# Mutating a minibinder against an Acetivibrio thermocellus glycosyltransferase

The target is a glycosyltransferase from Acetivibrio thermocellus: MGDIENTFKSFAKCKRDIQIIAVAGKNTALKKRLDSLAASFPMPVKIFGYTDSIPMLMDASDFIVTKPGAMTISEALVKRLPALIISPIPGQEERNEQFLVNSGAAVRIYKNTKIDSVLCQVYDNKLRYKQMKEIAGNLANPDSGRNILSLIEKLVNDNEKGLFKYSFNAF

The starting minibinder is: SRKEEIRALASSVALAAFFAQSDDPEFNKKLRGYLKEFIAAYKDPSLDDDERFERLSGIYKNIKDLIYEASGESNALMIAVKIR

Modelled complex:
Amino acid sequence: MGDIENTFKSFAKCKRDIQIIAVAGKNTALKKRLDSLAASFPMPVKIFGYTDSIPMLMDASDFIVTKPGAMTISEALVKRLPALIISPIPGQEERNEQFLVNSGAAVRIYKNTKIDSVLCQVYDNKLRYKQMKEIAGNLANPDSGRNILSLIEKLVNDNEKGLFKYSFNAF
Amino acid sequence: SRKEEIRALASSVALAAFFAQSDDPEFNKKLRGYLKEFIAAYKDPSLDDDERFERLSGIYKNIKDLIYEASGESNALMIAVKIR
């Protein structure tokens, strides 16, 4: 929770021509703090509480900053949207971060990260940005080698056998 | 096309299931149940593409609801960025 607010603050010093949208969900206290911070930001900022428009926001974006929750990451990969990972919850989210960072679809950042430096590495390097998008797309749509149903069947079988740290080897 | 939407939906289900895997046996049992329902509807020869998509979409919604209930989060906390 605090790391997303601290990361949001780092955008105040971003020198790039950007637009940002933050989603606080049902956390009304966070939304109020973000609204207050945004008043002094030098770029266009919009802050949502709860919204059904996440897919549309992702379509309009060049990247997102997020915790690596299962649904958010799944939706971002489908949209070929590179992610900057923050604050993984121990267990599931740490596993998700490791998988995504090792695959090249995401990078890990921290609350003291300078956003301009990250964008230099992952956006201004157009080859790197293009590769991150391609990796996300391949993870989300393995049509080039794939019976997606077989993958789902494998997930069921592995889950029944208690193989908790599954590999996407077939992806 | 509807067939492309069905394949995209299957990819979404596979990703969500992969990233949502848990040590909780009760969560895992429910997830497996929905995945088995998905597989059955995906293969069902009596469904046309529109019927299949509708059935699969409903199962995906159930999977999403299960994942959000387990996490306790109702919405992604995120910052979306557009570079101009």

Nothing here is measured in a lab; every structure and every effect on binding is a model's prediction.

## Round 1: S11M and I79Y

In the binder's first helix, Ser11 hydrogen-bonds to the backbone of target Ala140. On the binder's strand, Ile79 nestles among target Ile4, Thr7, Phe8, Phe11 and Val65. If S11M and I79Y were the only changes, would binding stay the same?

Yes, it is predicted to stay about level, so the starting design remains the running best. Met11 trades its hydrogen bond for contact with target Ala140, Pro142, Ile148 and Phe171. Tyr79 hydrogen-bonds to the backbone of target Ile4 but leaves Thr7 and Phe11. Gains and losses may cancel.

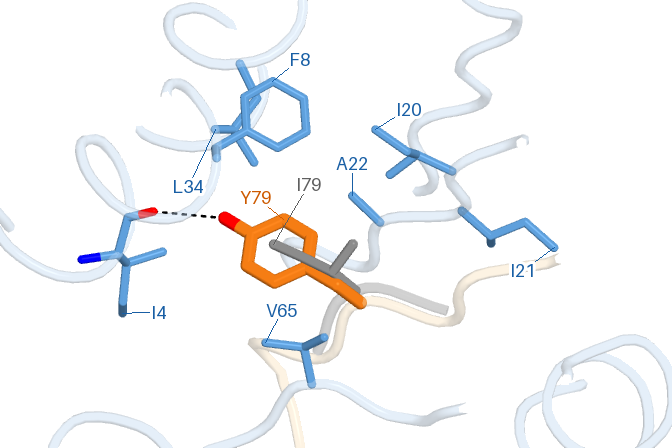
I79Y near target Ile4, Phe8 and Val65, with the old side chain gray, the new one orange and target residues blue. The close-ups each come from a single predicted structure, whose polar contacts are dashed; the text goes by what most predictions agree on, which may be fewer bonds.

## Round 2: M78W

The binder's Met78 pairs its backbone with target Val23 and touches Ile54 and Met58. What is the predicted consequence of M78W for target engagement?

Probably stronger engagement, and M78W joins the running best. Trp78 keeps those contacts and adds target Ile64, Thr66 and Thr72, while binder Glu73 gains hydrogen bonds to the backbone of target Ala70 and Met71. The benefit could come from fuller hydrophobic packing or from that loop settling differently.

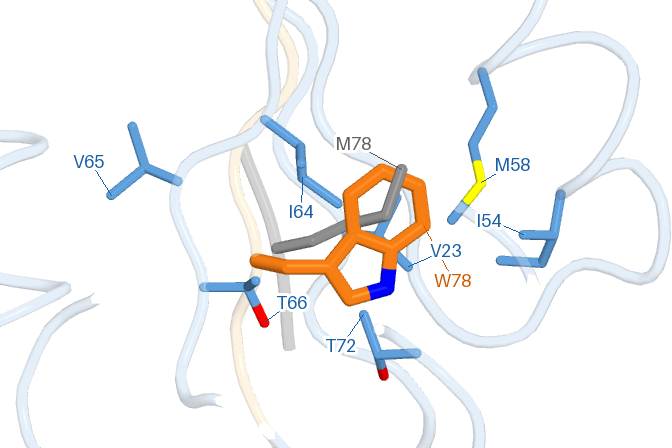
M78W with target Val23, Ile54, Met58, Ile64, Thr66 and Thr72.

## Round 3: S12L and Y68V

Ser12, in the binder's first helix, only grazes target Val78, and Tyr68, in its third, leans on target Met71. Suppose someone claims that S12L with Y68V beats the running best. Do the predictions agree?

They agree: modelled binding improves, and both mutations are carried forward. Leu12 reaches target Ser74, Glu75 and Val78, Val68 still touches Met71, and binder Lys64 gains a salt bridge to target Glu75. Leucine plausibly covers surface that serine leaves open, though neither mutation is tested alone.

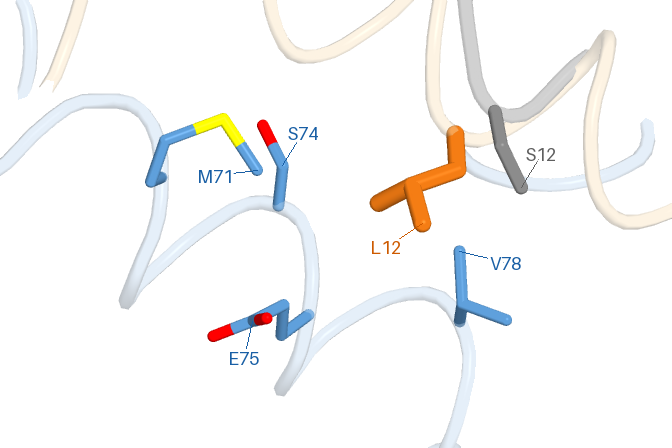
S12L with target Met71, Ser74, Glu75 and Val78.

## Round 4: L77I and W78I

The binder's loop residue Leu77 touches target Ile4, Leu30 and Leu34, and Trp78 spreads across the patch around target Ile54. With L77I and W78I, would binding remain the same?

Yes, roughly, in the prediction, and neither is kept. Ile77 loses target Leu34, and Ile78 holds only the backbone pairing with Val23. The contacts don't explain why this costs so little, but tryptophan's broad packing seems dispensable.

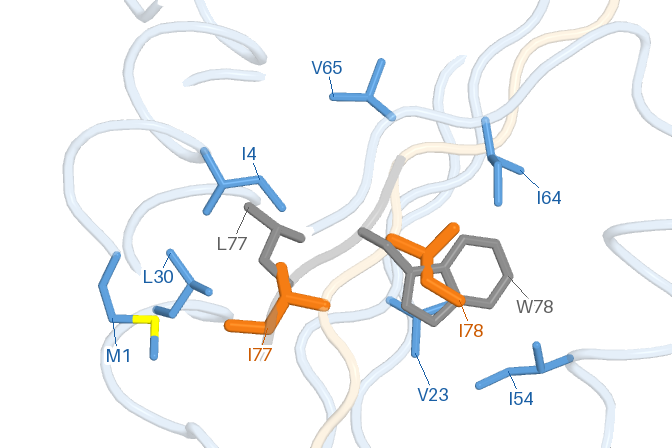
W78I and L77I with target Ile4, Val23, Leu30 and Ile54.

## Round 5: A10E and S74N

The binder's Ala10 touches target Ile148, and its loop residue Ser74 makes a backbone hydrogen bond with target Lys26. How should A10E and S74N affect engagement?

Probably no change is the prediction, so the running best stands. Glu10 still meets Ile148, and Asn74 keeps the bond while resting against Lys26. Neither side chain finds a new polar partner, which may be why little shifts.

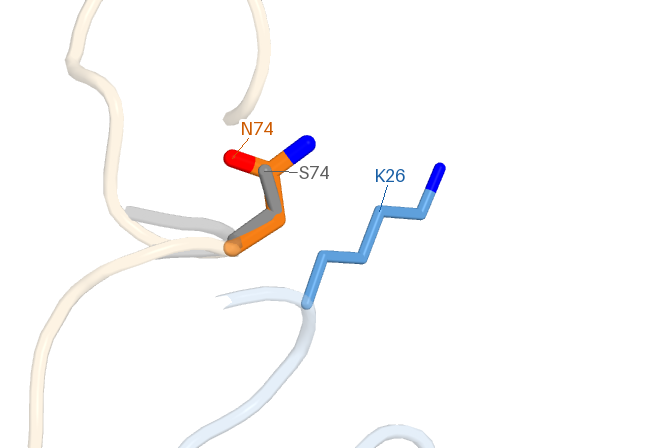
S74N beside target Lys26.

## Round 6: R32I and I83Y

Arg32, in the binder's second helix, hydrogen-bonds to target Asn159. Ile83, on its strand, sits among target Ile18, Phe63, Leu119 and Tyr123. Is it fair to call the R32I and I83Y variant a better binder?

No, it is predicted to be about equal and is set aside. Ile32 gives up the hydrogen bond and touches target Val156. Tyr83 gains a hydrogen bond to target Arg16 but leaves Leu119, and binder Lys82 loses its salt bridge. It looks like an even trade.

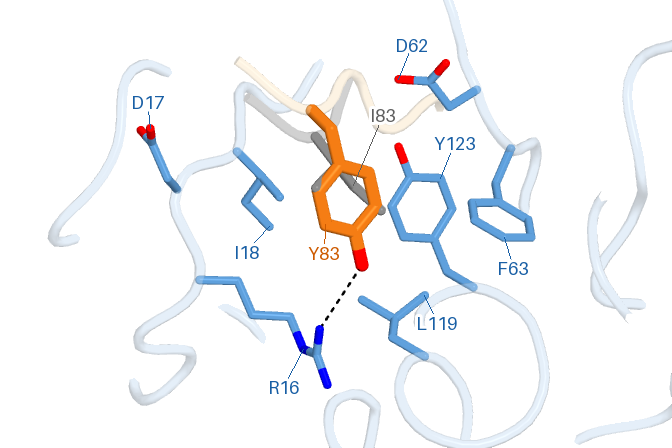
I83Y with target Arg16, Ile18, Phe63, Leu119 and Tyr123.

## Round 7: K43L and V81I

The binder's Lys43, in the second helix, forms a salt bridge with target Glu153, and its strand residue Val81 touches target Phe11, Ile18 and Phe63. Would K43L and V81I leave binding unchanged?

Yes, computed binding barely moves, and the running best stays. Leu43 loses the salt bridge but retains contact with target Leu149. Ile81 swaps side-chain contact with Phe63 for target Ile115. The salt bridge may be worth little, as exposed ones often are.

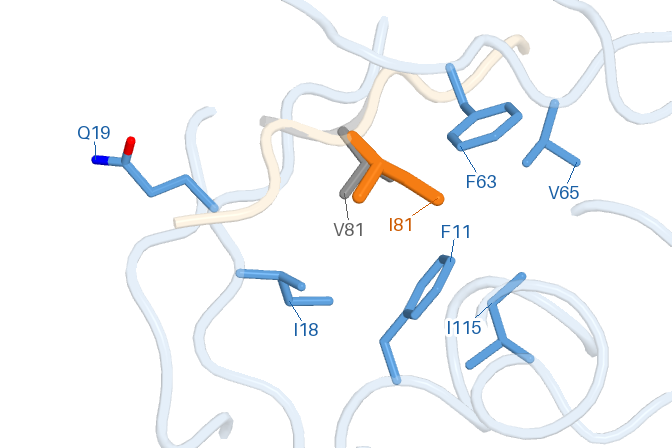
V81I with target Phe11, Ile18, Phe63 and Ile115.

## Round 8: F19K and I39V

Phe19, in the binder's first helix, sits among target Ala70, Ile73, Leu77, Asn96, Phe99 and Leu100. Ile39, in its second, touches target Leu149, Ile152 and Glu153. What do you expect from F19K with I39V?

Probably much weaker engagement, according to the model, and both are dropped. Val39 keeps its partners, but Lys19 retains only Ala70 and Phe99, with its backbone now bonding to target Gln92. Binder Ser11 and Leu15 also lose hydrogen bonds. The likely problem is a charge replacing a ring in a largely hydrophobic pocket.

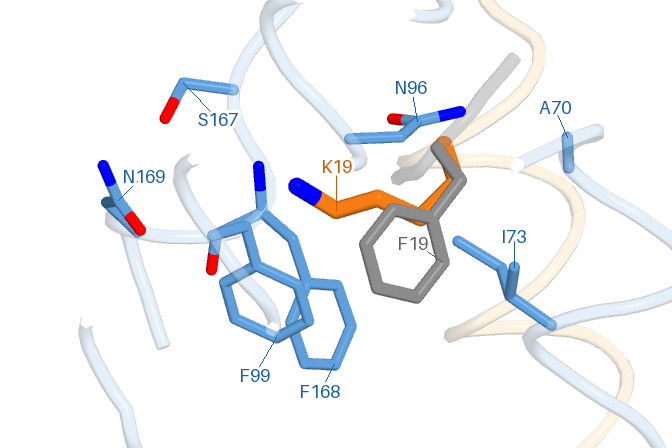
F19K with target Ala70, Ile73, Asn96 and Phe99.

## Round 9: D23E and I39V

The binder's loop residue Asp23 just brushes target Phe164, and Ile39 lies along the target helix bearing Leu149 and Ile152. Would you agree that D23E with I39V improves on the running best?

The model disagrees, predicting about equal binding, so neither is adopted. Glu23 finds no lasting partner, and Val39 again preserves isoleucine's contacts. Valine appears tolerated, which points to F19K as the cause of the previous loss.

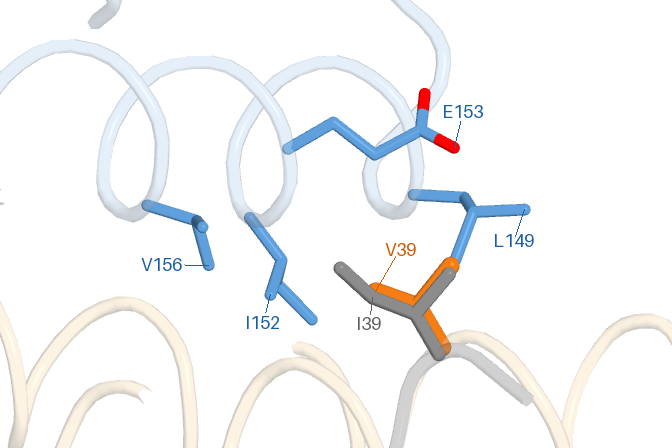
I39V with target Leu149, Ile152, Glu153 and Val156.

## Round 10: F19S

The binder's Phe19 fills the pocket lined by target Ile73, Leu77, Phe99 and Leu100. If F19S were the only difference from the running best, would binding remain the same?

No, it is predicted to decrease, and phenylalanine stays. Ser19 keeps the backbone hydrogen bond to target Asn96, but its side chain reaches only Ala70. With serine and lysine both faring poorly, the pocket seems to need hydrophobic bulk.

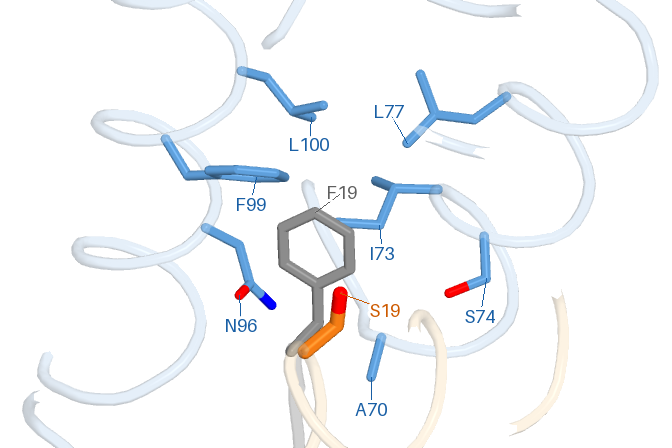
F19S with target Ala70, Ile73, Leu77, Asn96, Phe99 and Leu100.

## Round 11: F18K and K82T

The binder's Phe18, in the first helix, touches target Phe99, Leu155, Tyr166, Ala170 and Phe171. Its strand residue Lys82 forms a salt bridge with target Asp62. What would F18K and K82T do to engagement?

Probably nothing much, by prediction, and the running best holds. Lys18 still touches Phe99 and Phe171 and hydrogen-bonds to the backbone of target Ser167 and Phe168. Thr82 replaces the salt bridge with a bond to the backbone of target Ala60. Lysine may fit at 18 because its charged tip finds partners.

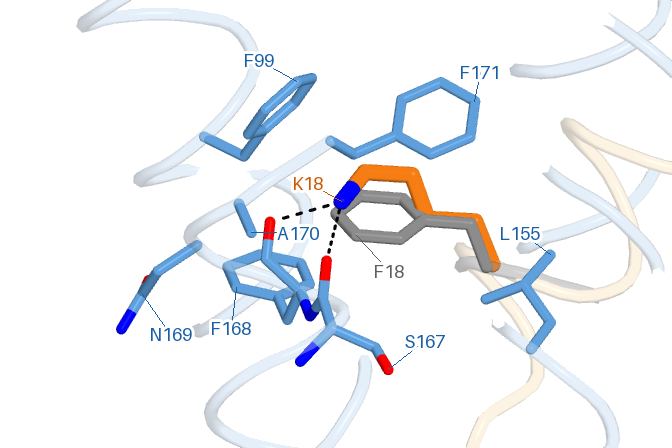
F18K with target Phe99, Ser167, Phe168 and Phe171.

## Round 12: A76Y

Ala76, in the loop before the binder's strand, makes only glancing contact with target Val23. Does the claim that A76Y is a better binder hold up?

No, predicted binding is about equal, and alanine stays. Tyr76 reaches target Met1, Lys67, Ile89 and Glu93, hydrogen-bonding to the last. These added contacts don't account for the flat result.

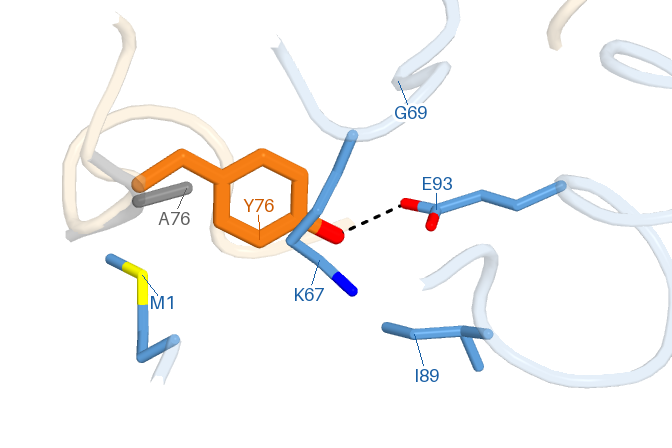
A76Y with target Met1, Lys67, Ile89 and Glu93.

## Round 13: I79L

The binder's Ile79 touches target Ile4, Phe8 and Phe11 and pairs its backbone with Val65. With I79L alone, would binding stay put?

Yes, it is expected to stay about the same, so isoleucine remains. Leu79 keeps the pairing and both phenylalanines, exchanging Ile4 for target Ala22 and Val65. As with tyrosine earlier, this site seems to accept different hydrophobic shapes.

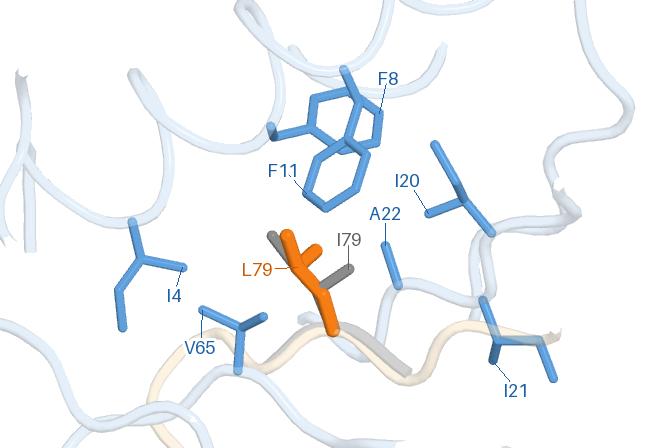
I79L with target Ile4, Phe8, Phe11, Ala22 and Val65.

## Round 14: W78K and A80I

On the binder's strand, Trp78 covers target Val23, Ile54, Met58, Ile64, Thr66 and Thr72, while Ala80 offers only backbone pairing with target Ile21. What is your forecast for W78K with A80I?

Probably stronger engagement, the model says, and both enter the running best. Lys78 keeps its backbone pairing and touches just Ile54 and Thr72, while Ile80 adds contact with target Leu57 and Ile64. Isoleucine suits strands and may take over hydrophobic packing from the tryptophan, but the two effects cannot be separated.

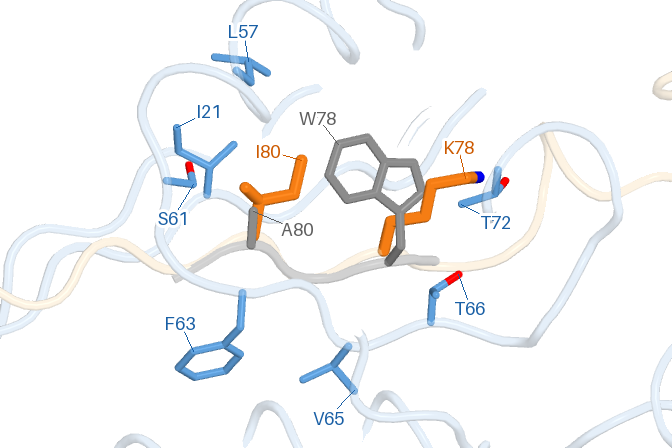
W78K and A80I with target Ile21, Leu57 and Thr72.

## Round 15: K43Y and K82R

The binder's Lys43 and Lys82 form salt bridges with target Glu153 and Asp62, respectively. Agree or disagree: K43Y with K82R makes a better binder?

Disagree; it is predicted to be about equal and is not kept. Both salt bridges vanish, while Tyr43 still touches target Leu149 and Arg82 still pairs with the backbone of target Gln19. Again, these charge pairs seem to matter little.

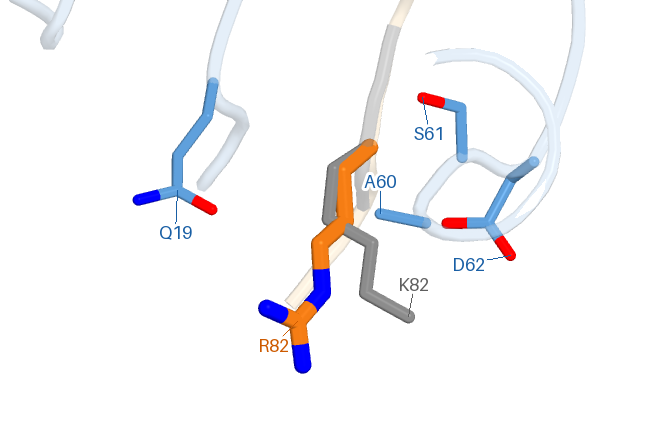
K82R with target Gln19, Ala60, Ser61 and Asp62.

## The overall best design

The best design carries S12L, Y68V, M78K and A80I relative to the start. It is predicted to bind far better, with a confidently modelled interface.

Its sequence is: SRKEEIRALASLVALAAFFAQSDDPEFNKKLRGYLKEFIAAYKDPSLDDDERFERLSGIYKNIKDLIVEASGESNALKIIVKIR

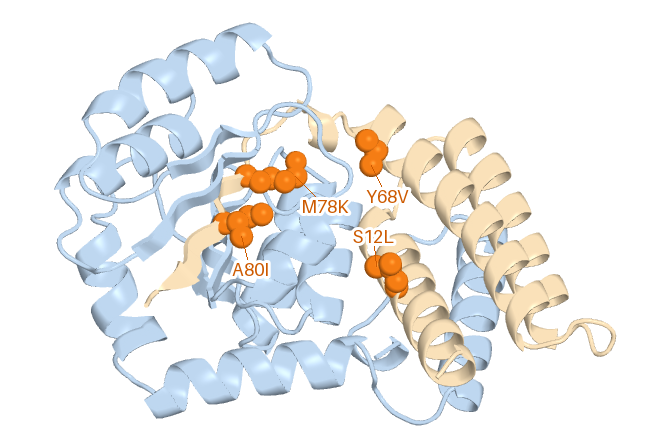
The final complex, with the target pale blue, the binder pale orange and side chains that differ from the start as orange spheres.

## What this target wants

Most clearly, the predictions favor a large hydrophobic side chain at binder position 19, where phenylalanine fills the pocket of target Ile73, Leu77, Phe99 and Leu100. Small polar or charged replacements are the ones to avoid. Along the same helix, they favor Leu12 against target Val78, in combination with Val68.

They also favor a strand paired with the target's backbone, with hydrophobic side chains at binder positions 79, 81 and 83, whose exact shapes appear flexible. Isoleucine at 80, against target Leu57 and Ile64, does well together with Lys78.

In the models, binder Leu35, Phe38, Ile39 and Tyr42 supply a further hydrophobic face along target Leu149, Ile152 and Val156. The salt bridges from binder positions 43 and 82 look optional, and added contact alone, as with Tyr76, does not guarantee a predicted gain.